The starting design is a 70-residue helical minibinder set against a DUF3144 domain-containing protein from Asticcacaulis. Every structure and binding effect here is a computational prediction, with no experimental measurement behind it.

Target: MTTPTITNEVFRQMAADHIDLTNSHAHKSSIGEAGGALLQAATRYTAFSCAAQSADKTQFLAARKLNVDQLTAQFRELLLSHYDDFGDNYETYLK

Starting design: VSDDEFWDRLKERLIKAYVRVLAEQGLAARPGESPAEGEERLRRELRALADEYGPAFLFYLFFNPNFFQQ

The predicted pose of the binder on its target:
């Protein structure tokens, strides 16, 4: 098992950088379009990561169900947590 | 909520979801463990890692699951 090479501060800054870029796209277009593009990029890179870390194509394909099930379960919990945070703090965050 | 409170709540949700998916596919238990024993061990181990390395480790781990399945 591999441990991370970055700190939590660096990780949080990396996430913030993606949001900053997405906000710049949204200013030039729309929140919905920018958010969609971010999701497309995130899912494509995640699939690449699974493939790049597999020993070969056979292993990559055999892991498909487990990897996709884990990734979608994690995404669901992340989305619910953020959705609830916006719901609890709607006035503060959006006004 | 504070960043620490948000992370504490999210950490537990991510760990539970990760273990649940493994258990549903029959992958939580080692030879000689019951399913419940395997789930408890995984939760304990993941919580210890999250406490030692912080939330970045869980995001790294959960979004690169091949490290446990390779």
């Amino acid at each position: 098992m591999t441990t991370p090479t970055i700190t939590n501060e660096v990780f949080r800054q990396m996430a913030a950088d993606h949001i900053d870029l997405t906000n710049s796209h949204a200013h030039k277009s729309s929140i919905g379009e920018a958010g969609g593009a971010l999701l497309q990029a995130a899912t494509r890179y995640t699939a690449f990561s699974c493939a790049a870390q597999s020993a070969d194509k056979t292993q990559f394909l055999a892991a498909r169900k487990l990897n996709v099930d884990q990734l979608t379960a994690q995404f669901r919990e992340l989305l619910l947590s953020h959705y609830d945070d916006f719901g609890d703090n709607y006035e503060t965050y959006l006004k | 909520v504070s960043d620490d409170e948000f992370w504490d709540r999210l950490k537990e949700r991510l760990i539970k979801a990760y273990v649940r998916v493994l258990a549903e596919q029959g992958l939580a238990a080692r030879p000689g463990e019951s399913p419940a024993e395997g789930e408890e061990r995984l939760r304990r181990e993941l919580r210890a890692l999250a406490d030692e390395y912080g939330p970045a480790f869980l995001f790294y781990l959960f979004f690169n699951p091949n490290f446990f399945q390779q």

The binder's first helix lies along the target helix spanning K65 to D85. Its third helix and following loop reach the target's N-terminal region, L78 and the stretch around S49. Each mutant is compared with the parent, the best design so far. Residues belong to the binder unless assigned to the target.

## Mutant 1

Y18 rests against target Q70, while Q25 touches target L66 and hydrogen-bonds to target D69. What follows from Y18->Q with Q25->H?

Predicted binding is about the same, and the parent stays. Q18 hydrogen-bonds to target Q70 and Q74, while H25 keeps the old contacts and adds target K65. The changes may be individually neutral or may offset each other.

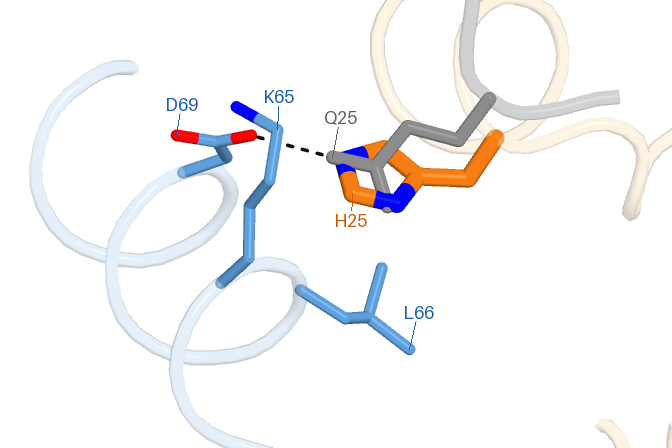
Q25->H beside target K65, L66 and D69, with the old side chain gray, the new one orange and target residues blue. In every panel, a dashed line is a polar contact in that particular model; some don't hold up in repeat predictions, and the text doesn't count them.

## Mutant 2

R13 forms a salt bridge with target E77 and a hydrogen bond with target S81, and F62 lies against target Q74. How does R13->A with F62->Y fare?

This mutant is a poorer predicted binder, with no reliable placement on the target. Losing arginine's charge pairing is a plausible cause, though tyrosine's added hydroxyl could also matter.

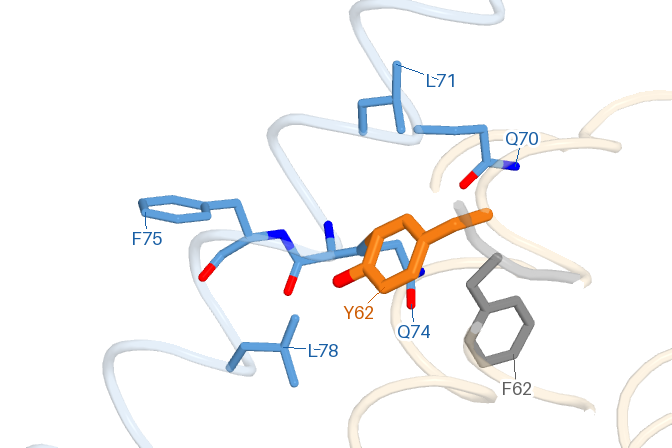
F62->Y among target Q70, L71, Q74, F75 and L78.

## Mutant 3

D3 has no consistent contact with the target. What does lengthening it through D3->E do?

Predicted binding is essentially unchanged. E3 reaches target R12 and forms a salt bridge, but an exposed ion pair may gain little over contact with water.

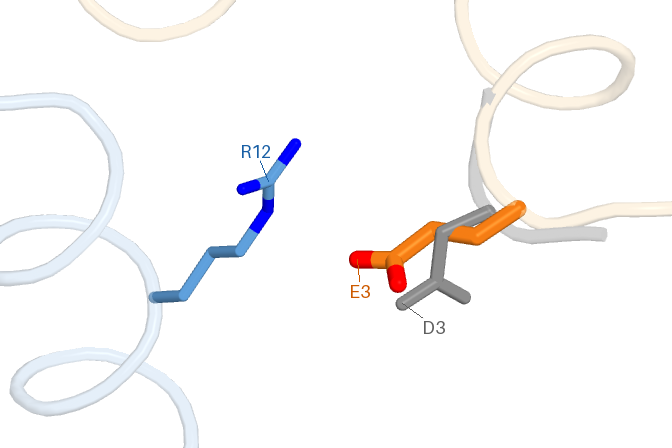
D3->E near target R12.

## Mutant 4

Q25 meets target L66 and D69, whereas F68 has no regular partner. What happens with Q25->M and F68->L?

The mutant is predicted to bind about as well as the parent. M25 touches target K65 and L66, and L68 also reaches that leucine. Added nonpolar contact may compensate for the lost hydrogen bond to target D69.

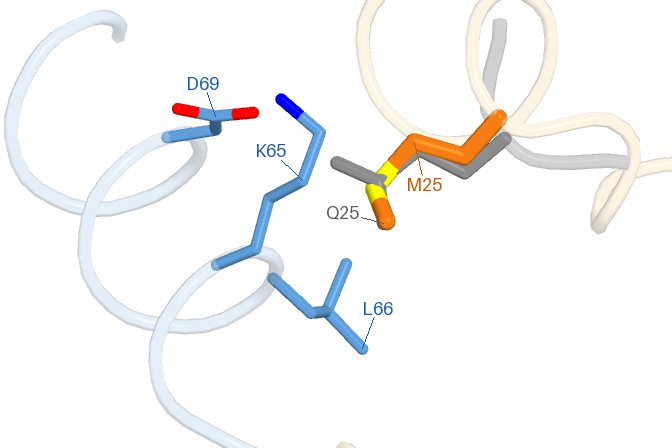
Q25->M with target K65, L66 and D69.

## Mutant 5

A17 only grazes target Q70, A73, Q74 and E77. What is the effect of A17->M?

It is predicted to bind worse, and its position on the target becomes uncertain. The alanine probably sits where the helices approach too closely for a long side chain.

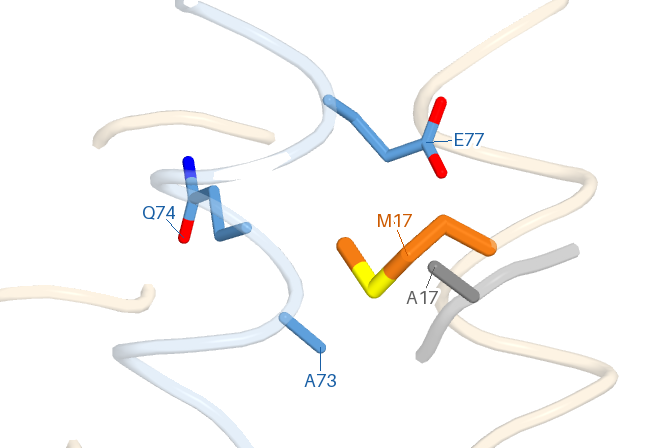
A17->M facing target A73, Q74 and E77.

## Mutant 6

How does an aromatic ring, A17->F, compare with the alanine that skims the same target patch?

The result is a far poorer predicted binder, again without a dependable binding arrangement. A rigid ring presumably has even more trouble fitting than flexible methionine.

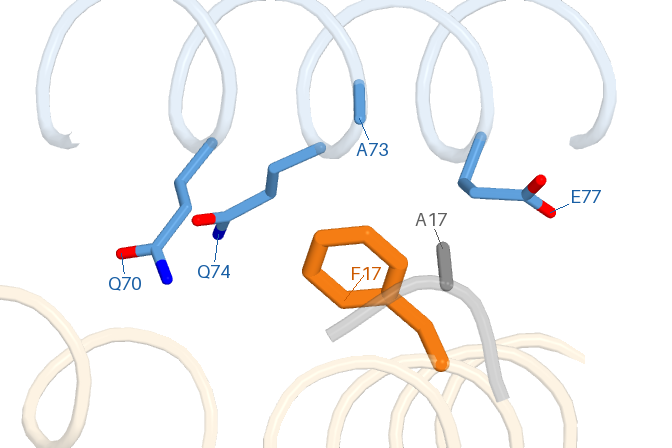
A17->F facing target Q70, A73, Q74 and E77.

## Mutant 7

F62 leans on target Q74, and F68 has no lasting contact. What comes of F62->S with F68->N?

Predicted binding holds roughly level, so the parent is retained. S62 touches and hydrogen-bonds to target Q74, while N68 remains unengaged. Polar contact apparently can stand in for the ring at position 62.

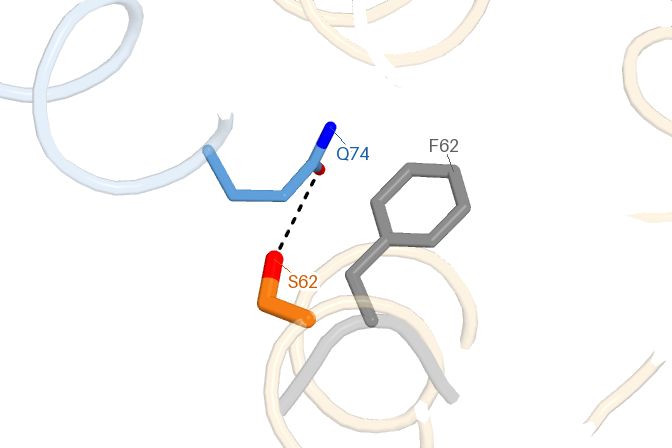
F62->S beside target Q74.

## Mutant 8

F6 sits against target S81 and H82, and L14 against target Q74 and L78. What about F6->D with L14->T?

The pair is predicted to bind worse, and no trustworthy complex emerges. Both changes shrink hydrophobic side chains and add polarity, probably weakening the packing between helices. Their separate effects are unknown.

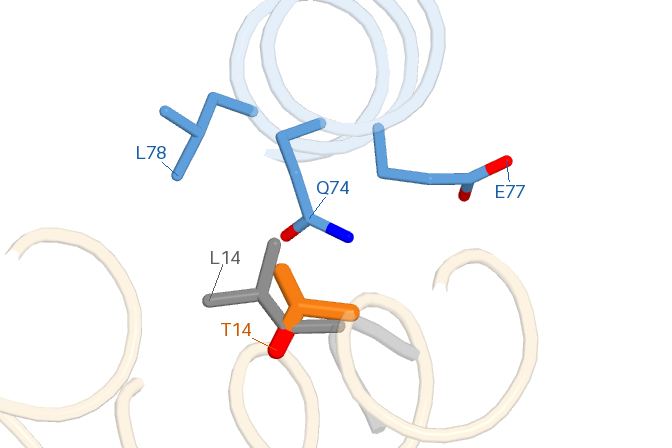
L14->T near target Q74, E77 and L78.

## Mutant 9

P55 touches target N8, while F63 contacts target L71, Q74 and L78. How does P55->E with F63->Q turn out?

This is a better predicted binder and becomes the parent. E55 keeps contact with target N8, adds a backbone hydrogen bond to it, touches target F11 and forms a salt bridge with target R12. Q63 shifts to target S49 and makes a backbone hydrogen bond to target Q53. Better polar matching may explain the gain, but neither change is tested alone.

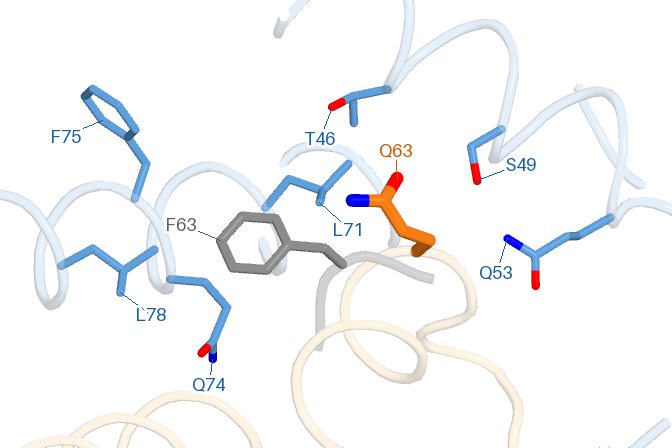
F63->Q amid target T46, S49, Q53, L71, Q74, F75 and L78.

## Mutant 10

In this parent, A17 brushes target Q70, Q74 and E77, and Q25 hydrogen-bonds to target D69. What do A17->R and Q25->R bring?

The mutant is predicted to bind far worse and has no convincing placement, despite the nearby target acids. Crowding at position 17 would fit the earlier results, although R25 may contribute.

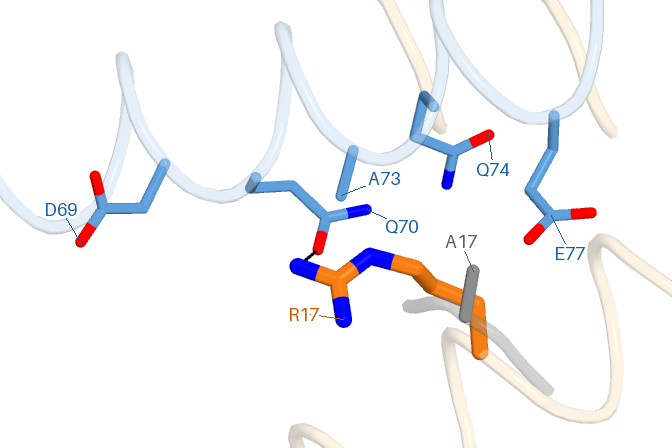
A17->R opposite target D69, Q70, A73, Q74 and E77.

## Mutant 11

With Q25 hydrogen-bonded to target D69, what does Q25->H do by itself?

It is predicted to bind better, and H25 is carried forward. Histidine keeps the bond and lies against target K65 and L66, so its polar ring seems to serve both purposes. The level result in mutant 1 may reflect the accompanying Y18->Q or the different parent.

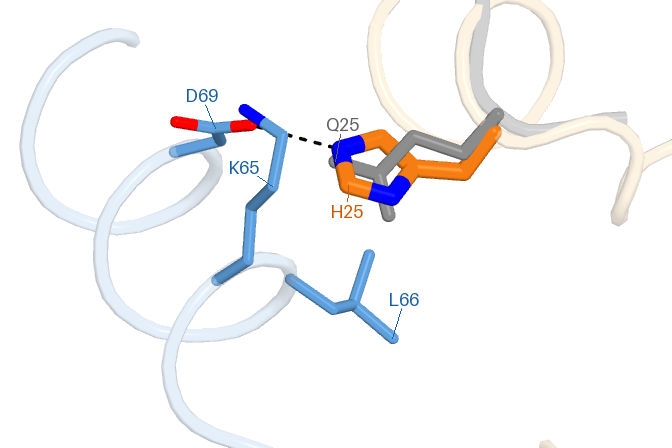
Q25->H alongside target K65, L66 and D69.

## Mutant 12

F67 now contacts target M1. How does the larger ring of F67->W perform?

Predicted binding scarcely moves, and F67 stays. W67 touches the same methionine, suggesting that extra ring area offers little at this probably mobile end of the target.

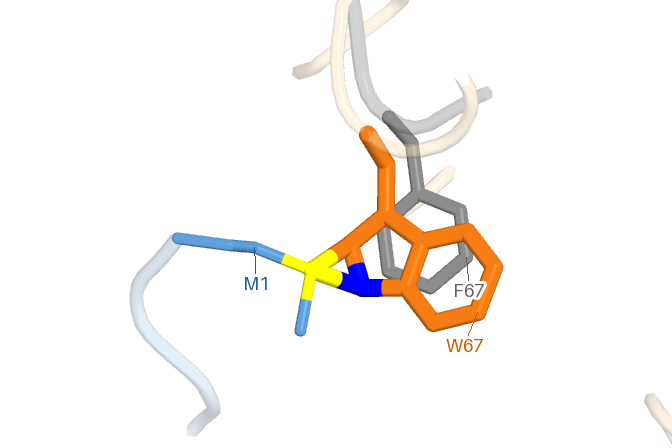
F67->W next to target M1.

## Mutant 13

L22 lightly touches target L66 and Q70, while H25 engages target K65, L66 and D69. What results from L22->S with H25->M?

A poorer predicted binder results. S22 gains a hydrogen bond to target Q70, and M25 keeps the packing but loses the bond to target D69. Since methionine was tolerated in mutant 4, that loss may be only part of the reason; removing leucine could also loosen the binder's fold.

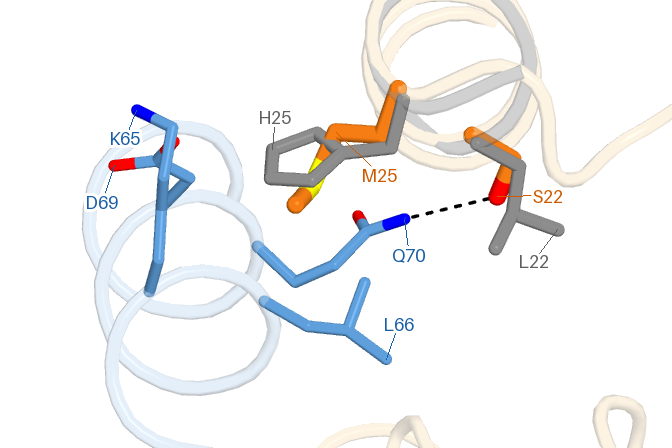
H25->M and L22->S with target K65, L66, D69 and Q70.

## Mutant 14

Y60 touches target T2 and P4 and hydrogen-bonds to that threonine's backbone, while P65 meets target N67. What is the outcome of Y60->P with P65->S?

The mutant is predicted to bind about equally well and is not kept. P60 loses steady contact, and S65 just skims target N67. The contacts do not explain why these losses cost so little.

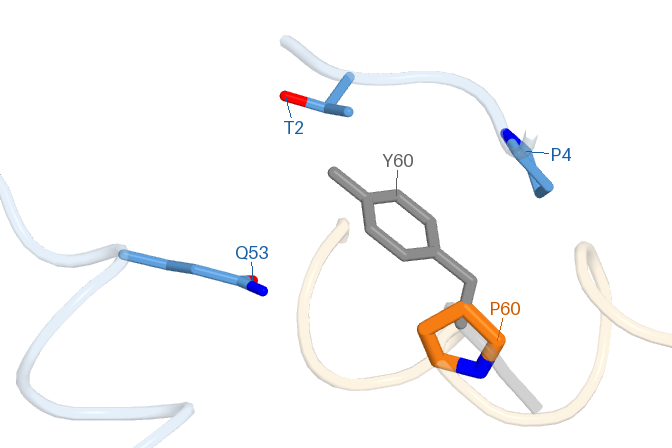
Y60->P near target T2, P4 and Q53.

## Mutant 15

Y53 rests on target T3, and P65 on target N67. Where do Y53->Q and P65->G lead?

They give a better predicted binder, which becomes the parent. The binder's Q53 only brushes target M1, T2 and T3, while G65 makes backbone hydrogen bonds to target N67 and Q70. Glycine's flexibility may let the loop settle closer, though the credit cannot be divided between the changes.

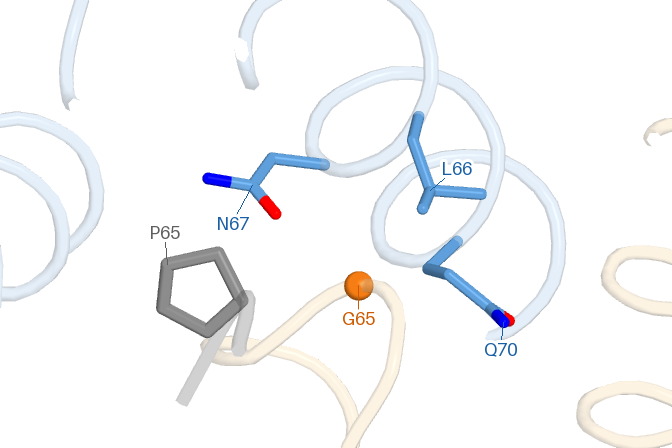
P65->G by target L66, N67 and Q70, with the old binder superimposed on the new pose.

## Mutant 16

H25 lies against target K65 and L66 and bonds to target D69. How does H25->N compare?

It is predicted to bind worse. N25 retains only the contact with target L66, probably because asparagine is too short to span the patch.

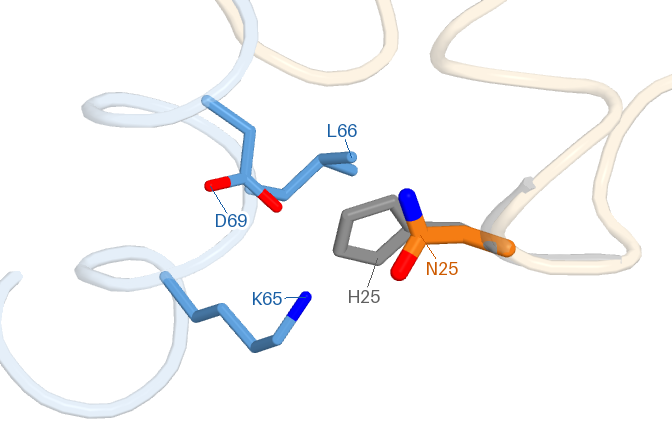
H25->N beside target K65, L66 and D69.

## Mutant 17

Neither D3 nor L61 regularly touches the target. What do D3->E and L61->M change?

Predicted binding remains much the same, and the parent stands. E3 again pairs with target R12, while M61 stays out of contact. As in mutant 3, this peripheral salt bridge seems to add little.

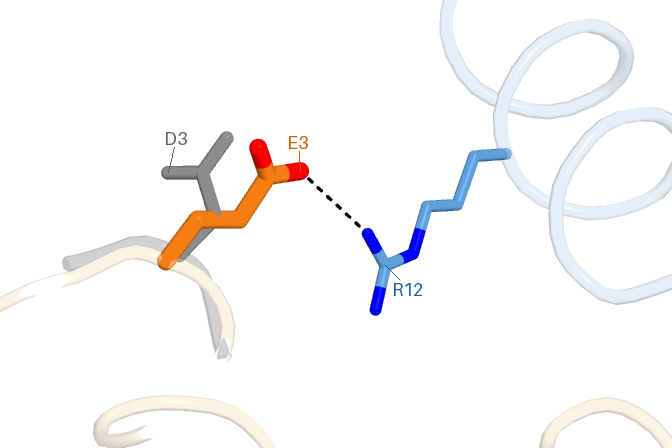
D3->E alongside target R12.

## Mutant 18

L22 makes glancing contact with target Q70, as L58 does with target Q74. What happens with L22->A and L58->E?

This mutant is a far poorer predicted binder. A22 still grazes target Q70, while E58 meets target F11 and E55 loses its contact with that ring. A charge beside a hydrophobic patch may be costly, and both leucines may help support the binder's fold.

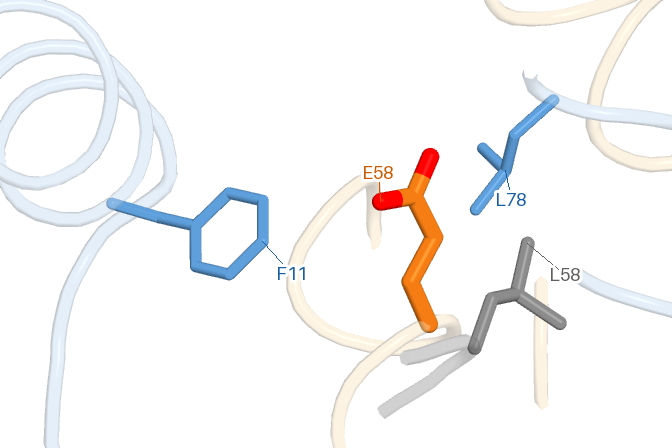
L58->E near target F11 and L78.

## What the predictions favor

The best design is mutant 15, which carries Q25->H, Y53->Q, P55->E, F63->Q and P65->G. It is predicted to bind far better than the starting design, with a confidently modelled interface.

Final design: VSDDEFWDRLKERLIKAYVRVLAEHGLAARPGESPAEGEERLRRELRALADEQGEAFLFYLFQNGNFFQQ

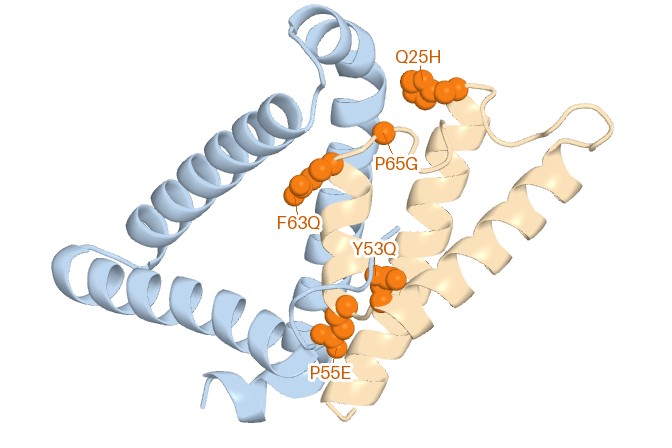
The final complex, with the target pale blue, the binder pale orange and side chains that differ from the start as orange spheres.

The predictions favor a hydrophobic center, with L10, L14 and F59 covering target L78, F59 and A56 against target F11, and F6 by target S81 and H82. Position 17 does best as a small alanine. Around this center, R13 supplies a positive charge for target E77, and histidine at 25 combines packing against target K65 and L66 with a hydrogen bond to target D69.

Changes tested in pairs also support an acid at 55 for target R12, glutamine at 63 for target S49 and Q53, and glycine at 65 for backbone bonds to target N67 and Q70. Positions 3, 60, 67 and 68 appear more forgiving.

The predictions argue against bulk at 17 and a short amide at 25. Less certainly, because the changes came in pairs, they discourage removing R13, making F6 or L14 polar, shrinking L22 and placing a charge at 58.